A tryptophan, large and flat, juts from a helix of the target, with a histidine on one side and an arginine on the other. The target is a DNA-binding XRE family transcriptional regulator from Comamonadaceae, possibly just one domain of it, and the binder is a helical minibinder of 94 residues.

Target sequence: MAHLKSIRERLGLSQAELGAVMGCVQGNITAYEREDKPRPVPHWRAAKVIAFARSRDLVLSFDHFYSDTPLPERAVAEAVAHG

Starting binder: SKITLEELKKELSKRLKKALKEQGLDISEKEIEEYIKKFTKNVNLEELEAIAKLLAKDKKEARKKLPEIVNEMIDDLVDDILSIIKKKLKKKSN

Co-folded model of the target and the binder:
């Protein structure tokens, strides 16, 4: 299950860009995103993604990284005027 | 509930040395220390403590979560460092 990949794609980031957010090289992201043998994402790196996503109006929790919690319906910038 | 950066570096070094030995890779103690310093430069214990608090409902649970968070980070860093070392030494081990 590639939870990190879904999050990255929602944020519109390349693997290299997500690596910059997490403080790691792109190769780490490739390993974290493998479906067959995913490398576990440590919480300290997931936390950096959570913080970054908030700056993009995407509210994440650790559950989005480690359980089947569905991503919020992303109101991209144009839908920020939610009510 | 107290994890020091020194303790973290010591554990990382221990696990890295064990992993190197298991894979038949031999690098100096000095090089190991340089990798440890480089890869722990951005470690912020306050951030790790905050993560543990977020994952826990009370102080008792936070005390249990913090070592788990640290352990995850160490495992991840060992994999990073090993990958670099293996790339560097593959030719020399042949």
């Amino acid at each position: 299950m590639a939870h990190l990949k879904s999050i990255r794609e929602r944020l519109g980031l390349s693997q290299a860009e997500l690596g910059a957010v997490m403080g790691c090289v792109q190769g780490n992201i490739t390993a974290y995103e493998r479906e067959d043998k995913p490398r576990p994402v440590p919480h300290w790196r997931a936390a950096k993604v959570i913080a970054f996503a908030r700056s993009r109006d995407l509210v994440l929790s650790f559950d989005h990284f480690y359980s089947d919690t569905p991503l919020p319906e992303r109101a991209v910038a144009e839908a920020v005027a939610h009510g | 509930s107290k994890i020091t950066l020194e303790e973290l570096k010591k554990e990382l070094s221990k696990r890295l040395k064990k992993a190197l030995k298991e894979q038949g890779l031999d690098i100096s103690e000095k090089e190991i220390e340089e990798y440890i310093k480089k890869f722990t430069k951005n470690v912020n214990l306050e951030e790790l403590e905050a993560i543990a608090k977020l994952l826990a409902k009370d102080k008792k649970e936070a005390r249990k979560k913090l070592p788990e968070i640290v352990n995850e980070m160490i495992d991840d860093l060992v994999d990073d460092i090993l990958s670099i070392i293996k790339k560097k030494l593959k030719k020399k081990s042949n």

Every structure and outcome here is computed rather than measured, with effects judged by comparing predicted interfaces. Substitutions are always in the binder, and each variant is built on and compared with the parent, the best design so far.

## Variant 1

In the binder, L54 on helix 3 rests against target F62, and M73 on helix 4 against target W44. What do L54I and M73S do?

Result: The variant ranks far lower, with no reliable placement on the target. Small, polar serine probably cannot cover the tryptophan as methionine does, though L54I may contribute.

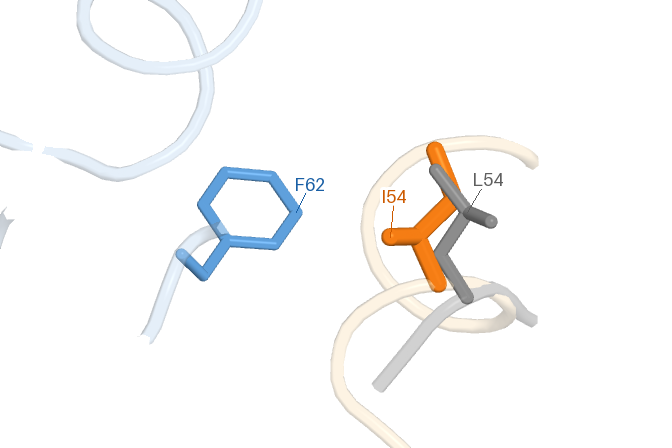
L54I near target F62, overlaid on the parent's pose, with the old side chain gray, the new one orange and target residues blue. Dashes in these pictures mark polar contacts in a single prediction; some don't hold up in repeat predictions, and the text doesn't count them.

## Variant 2

Binder E47 forms a salt bridge with target K48, while K14 and E68 make no lasting contact. How do K14A, E47A and E68K fare?

Result: Predicted affinity falls sharply, and the binding mode becomes uncertain. The missing salt bridge might matter in this setting, but so might the other charge changes.

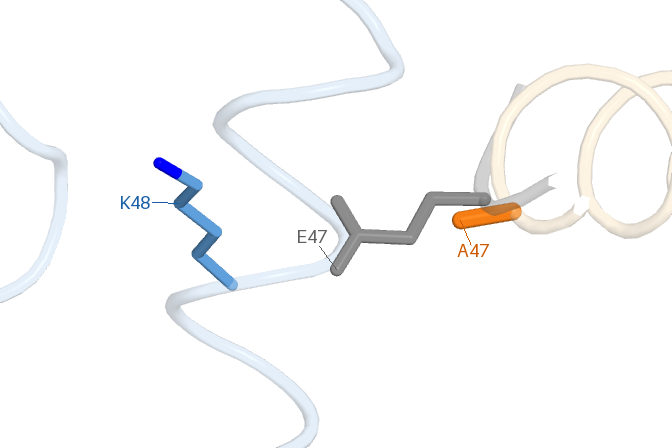
E47A beside target K48.

## Variant 3

Neither I36 nor N42, on binder helix 2, holds a contact, while L54 meets target F62. What follows from I36V, N42Q and L54I?

Result: This is a better predicted binder and becomes the parent. I54 stays against F62, and the longer Q42 just reaches target W44, but these small differences do not clearly explain the gain. Since L54I is tolerated here, suspicion in variant 1 shifts toward M73S.

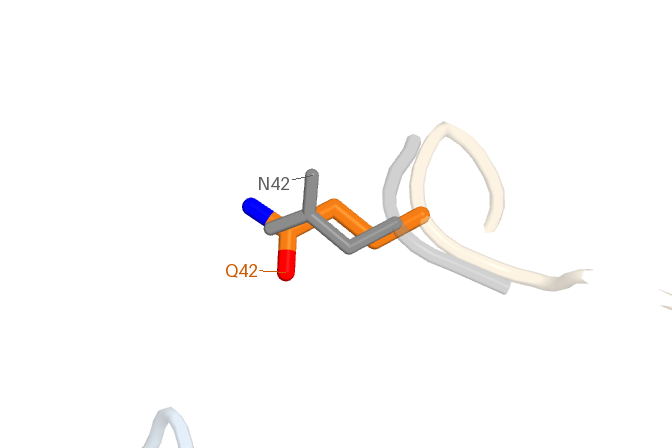
N42Q, with no target residue near enough to draw.

## Variant 4

Binder L48 grazes target W44, while E72 lies against target P42 and H43, hydrogen bonding to the histidine's side chain and backbone. What about L48F with E72D?

Result: The variant is expected to be a much weaker binder, and no dependable complex emerges. Aspartate may keep the charge without the reach to satisfy it, or phenylalanine may crowd W44.

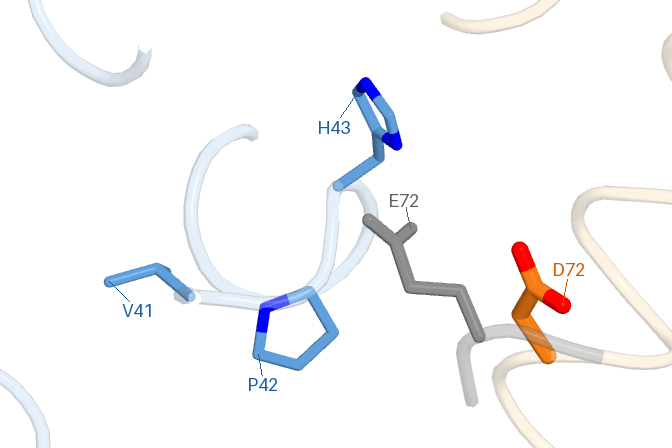
E72D with target V41, P42 and H43.

## Variant 5

Binder D79 pairs with target R39, and D80 pairs with R39 and R45 while hydrogen bonding to N28. What happens with D79Y and D80N?

Result: Predicted affinity holds about level, so the parent stays. Y79 leans on R39 and N80 keeps the bond to N28, but their salt bridges go, as does binder D76's backbone bond to R39. Those charge pairs seem dispensable, or the tyrosine compensates.

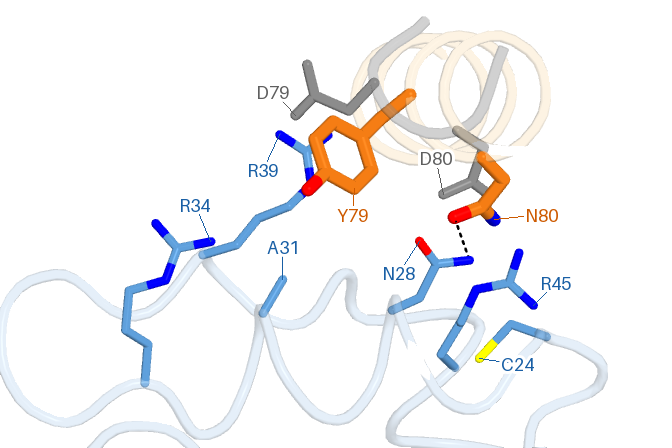
D79Y and D80N near target N28, R39 and R45.

## Variant 6

Binder I51 nestles among target H43, W44, A47 and F62, I54 meets F62, and E72 bonds to H43. How do I51A, I54V and E72I compare?

Result: Predicted affinity decreases greatly, and the model cannot settle on a pose. Shrinking both isoleucines probably hollows out the hydrophobic contact, while I72 cannot supply glutamate's hydrogen bonds.

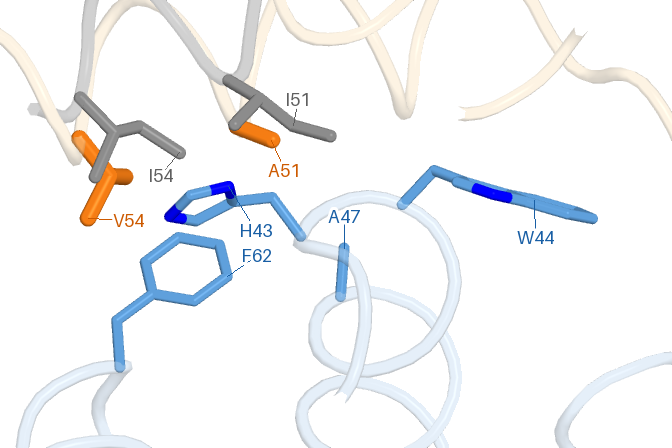
I51A and I54V facing target H43, W44, A47 and F62.

## Variant 7

Binder L55 touches target H43 and F62, L77 touches W44, and D80 engages N28, R39 and R45. What do L55I, L77P and D80Y bring?

Result: A far poorer predicted binder results, with no trustworthy docking. Proline within helix 4 is the likeliest cause, since it breaks backbone hydrogen bonding, but it is not tested alone.

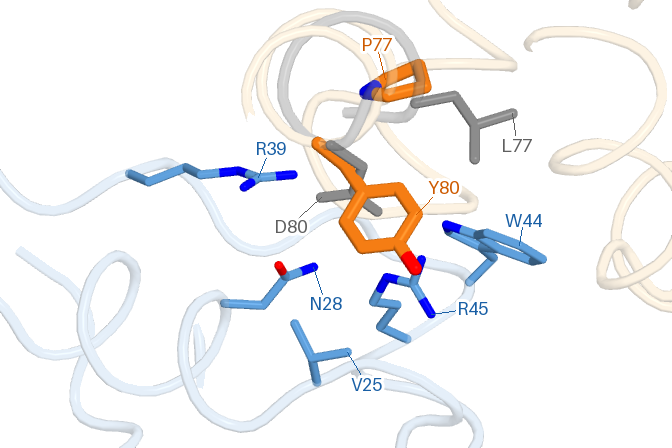
L77P and D80Y, overlaid on the parent's pose, near target N28, R39, W44 and R45.

## Variant 8

Binder E72 bonds to target H43, while D76 touches P42, hydrogen bonds to Y32 and pairs with R39 and R45. Where do E72H and D76L lead?

Result: The design ranks much lower and has no convincing pose. Leucine offers neither charge nor side-chain hydrogen bonds to this polar cluster, a plausible cost alongside any from H72.

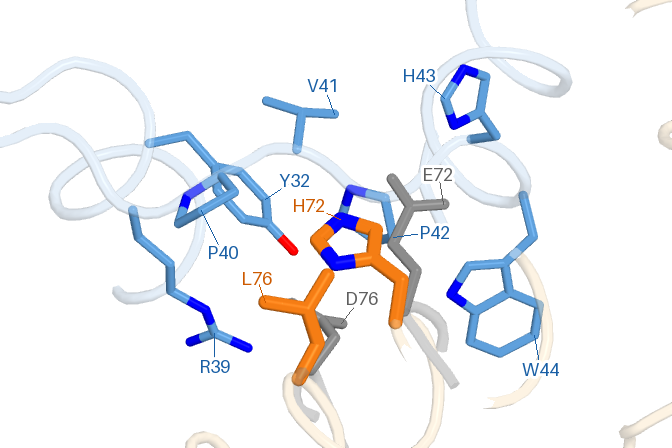
E72H and D76L, overlaid on the parent's pose, near target Y32, R39, P42 and H43.

## Variant 9

Binder I69 sits against target H43, and D80 reaches N28, R39 and R45. What is the effect of I69S and D80G?

Result: Predicted affinity drops steeply, leaving the placement unclear. Serine gives up hydrophobic surface, and glycine may loosen the helix. Variant 5 suggests that D80's lost charge is not the whole explanation.

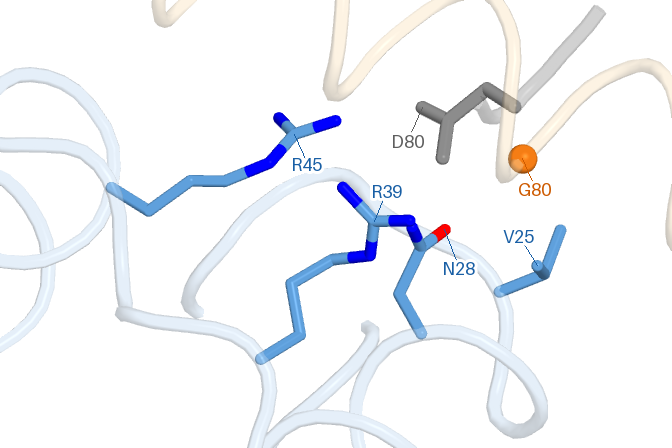
D80G near target V25, N28, R39 and R45.

## Variant 10

Binder L48 brushes target W44, E61 lies in a loop without steady contacts, and E72 meets target P42 and H43. How do L48V, E61D and E72G perform?

Result: The variant is a poorer predicted binder. None of the new residues holds a contact. Binder I69 leaves H43, D76 trades its hydrogen bonds with Y32 and R39 for one with W44, and E47 pairs with target K48. The rearrangement apparently fails to repay the losses.

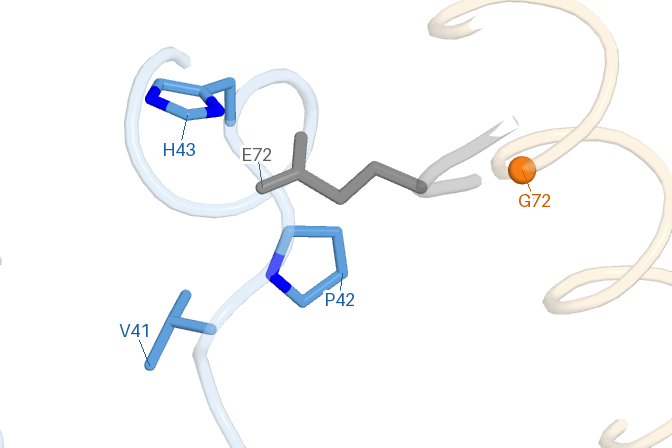
E72G beside target V41, P42 and H43.

## Variant 11

Binder I54 contacts target F62, and M73 contacts target W44. What changes with I54V and M73F?

Result: Predicted affinity decreases. Both contacts persist, so the cause is unclear. Valine may cover less of F62, or rigid phenylalanine may fit W44 less well than flexible methionine.

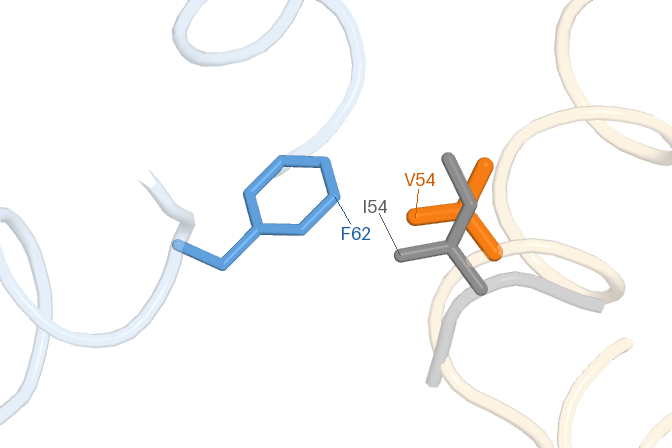
I54V next to target F62.

## Variant 12

Binder I51 lies among target H43, W44, A47 and F62, and E72 bonds to H43. What comes of I51L and E72L?

Result: Much weaker binding is expected, and no pose is credible. Leucine's different branching may suit position 51 poorly, or L72 may keep bulk beside H43 without the hydrogen bonds.

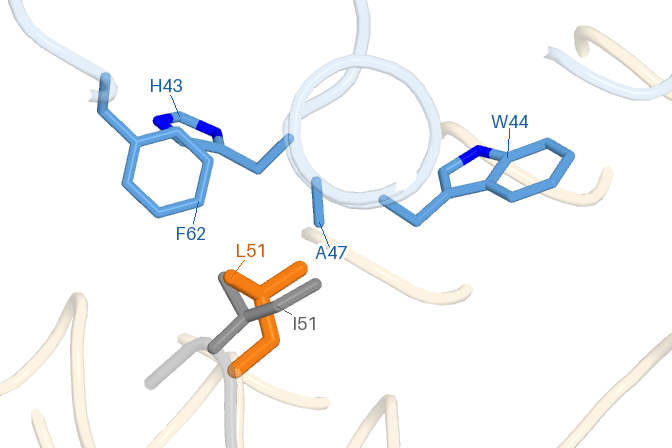
I51L among target H43, W44, A47 and F62.

## Variant 13

Binder E72 meets target P42 and H43, while K92, late in helix 4, has no steady partner. What do E72G and K92A do together?

Result: Predicted affinity rises greatly, and this becomes the parent. The binder shifts, leaving G72 in light contact with target R39 and P40. The backbones of binder Q42 and N44 now hydrogen bond to H43, Q42 also bonds to W44, and I51 leaves target H43, W44 and A47.

Removing the side chain at 72 plausibly makes room for this pose. Yet variant 10 also carries E72G and ranks lower, so the accompanying substitutions evidently matter.

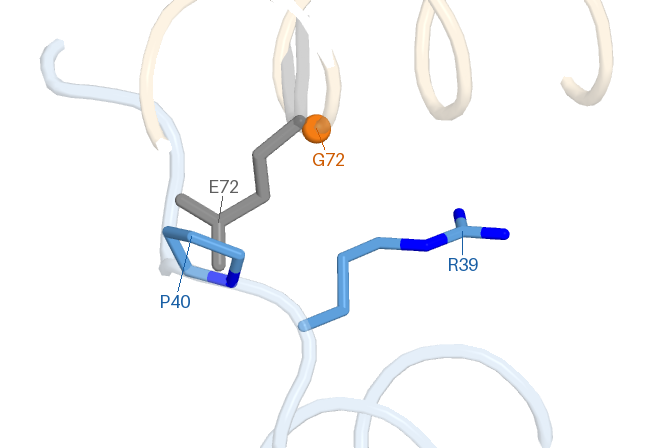
E72G near target R39 and P40, with the old binder overlaid on the new pose.

## Variant 14

Binder N44 bonds through its backbone to target H43, I51 now meets F62 and Y66, and M73 spans target P42, H43 and W44. How do N44Q, I51S and M73F fare?

Result: The variant ranks far lower. The pose moves again: S51 bonds to H43, F73 retains only W44, and binder positions 42 and 44 lose their hydrogen bonds. Serine is probably a poor partner for the aromatic patch, though any of the substitutions could drive the shift.

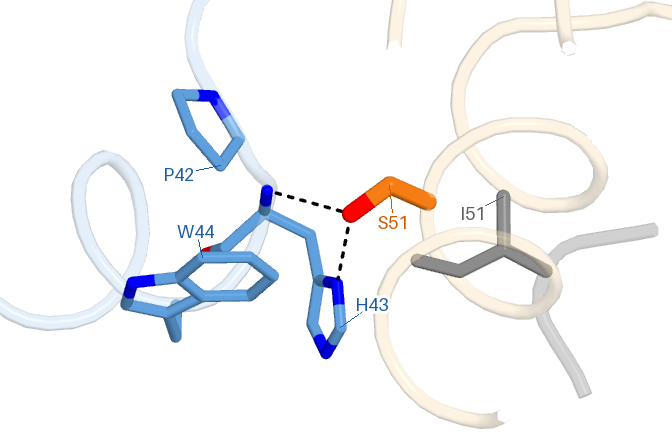
I51S near target P42, H43 and W44, with the old binder overlaid on the new pose.

## Variant 15

Binder I69 now rests against target P40 and Y66, while E61 still makes no lasting contact. What about E61D and I69V?

Result: This is a much poorer predicted binder. V69 only skims H43, I51 returns to its earlier partners, and the hydrogen bonds from binder Q42 and N44 vanish. Isoleucine's extra carbon may help hold the newer pose, although the loop substitution cannot be excluded.

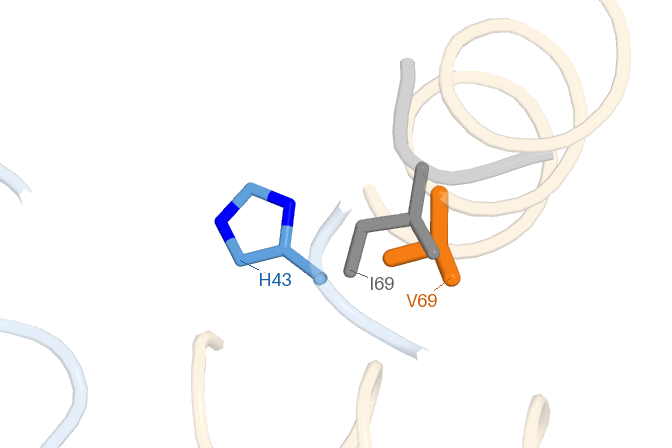
I69V near target H43, with the old binder overlaid on the new pose.

## Variant 16

Binder E47 now lies against target H43 and F62, and D75 grazes R39. What follows from E47A and D75Y?

Result: Predicted affinity increases, making this the parent. A47 keeps both contacts and Y75 lies along R39, although binder Q42's backbone bond to H43 and D79's salt bridge are lost. Alanine may suit this aromatic spot better than a charge does. In variant 2, by contrast, E47A removes a salt bridge from a different pose.

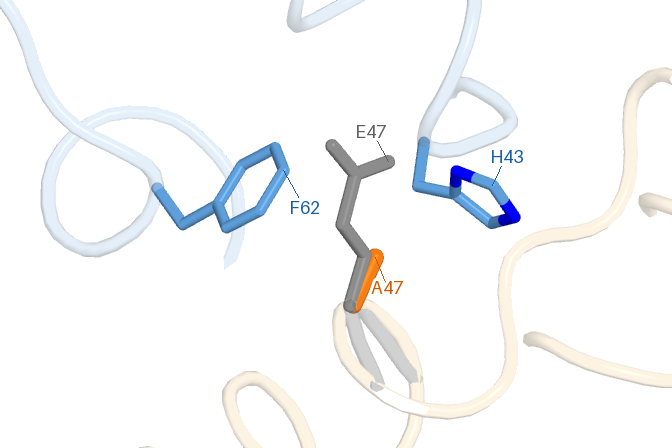
E47A against target H43 and F62.

## Variant 17

Binder Y75 rests on target R39, and K90 has no steady partner. What do Y75D and K90A do?

Result: Predicted affinity is essentially unchanged, and the parent stays. D75 makes only slight contact with R39, while binder D79 regains its salt bridge there. This points to E47A as the source of the previous gain, unless K90A masks a loss.

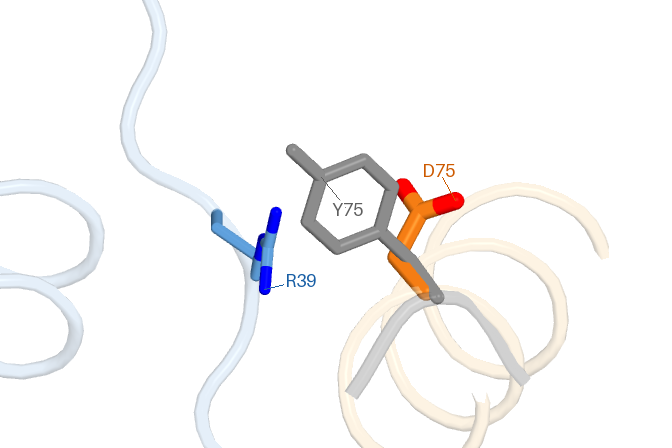
Y75D beside target R39.

## The best design

Variant 16 ranks highest, far above the start, with a confidently predicted interface. It carries I36V, N42Q, E47A, L54I, E72G, D75Y and K92A.

Final binder: SKITLEELKKELSKRLKKALKEQGLDISEKEIEEYVKKFTKQVNLEALEAIAKILAKDKKEARKKLPEIVNGMIYDLVDDILSIIKKKLKKASN

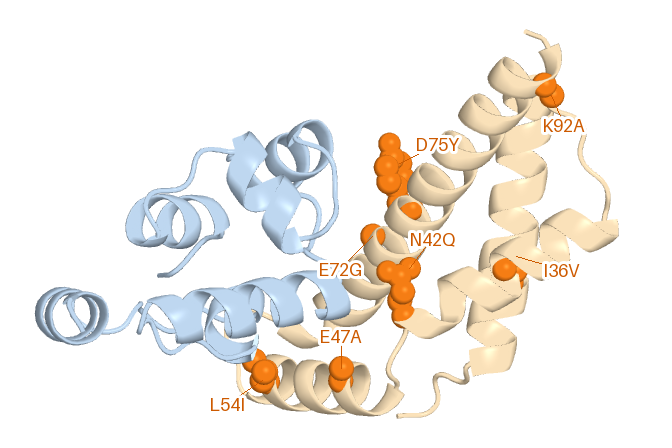
The final complex, with the target pale blue, the binder pale orange and side chains that differ from the start as orange spheres.

## What this target wants

The predictions favor hydrophobic side chains over the target's aromatic surface. Binder I51 and I54 cover F62 and Y66, I69 meets P40 and Y66, M73 and L77 lie against W44, and L48 and a small A47 meet H43.

Polar contacts complete the site. Binder Q42 hydrogen bonds to target W44, and the backbone of binder N44 to H43. An acidic D76 suits Y32, R39 and R45, with D80 also pairing with R45. Positions 75, 79 and 80 appear more forgiving.

At binder position 72, the predictions favor glycine together with the shifted pose, while every variant with aspartate, histidine, isoleucine or leucine there ranks far lower. They also argue against shrinking 51, 69 or 73, phenylalanine at 73, leucine at 76 and proline in helix 4, though each of these warnings comes from combined substitutions.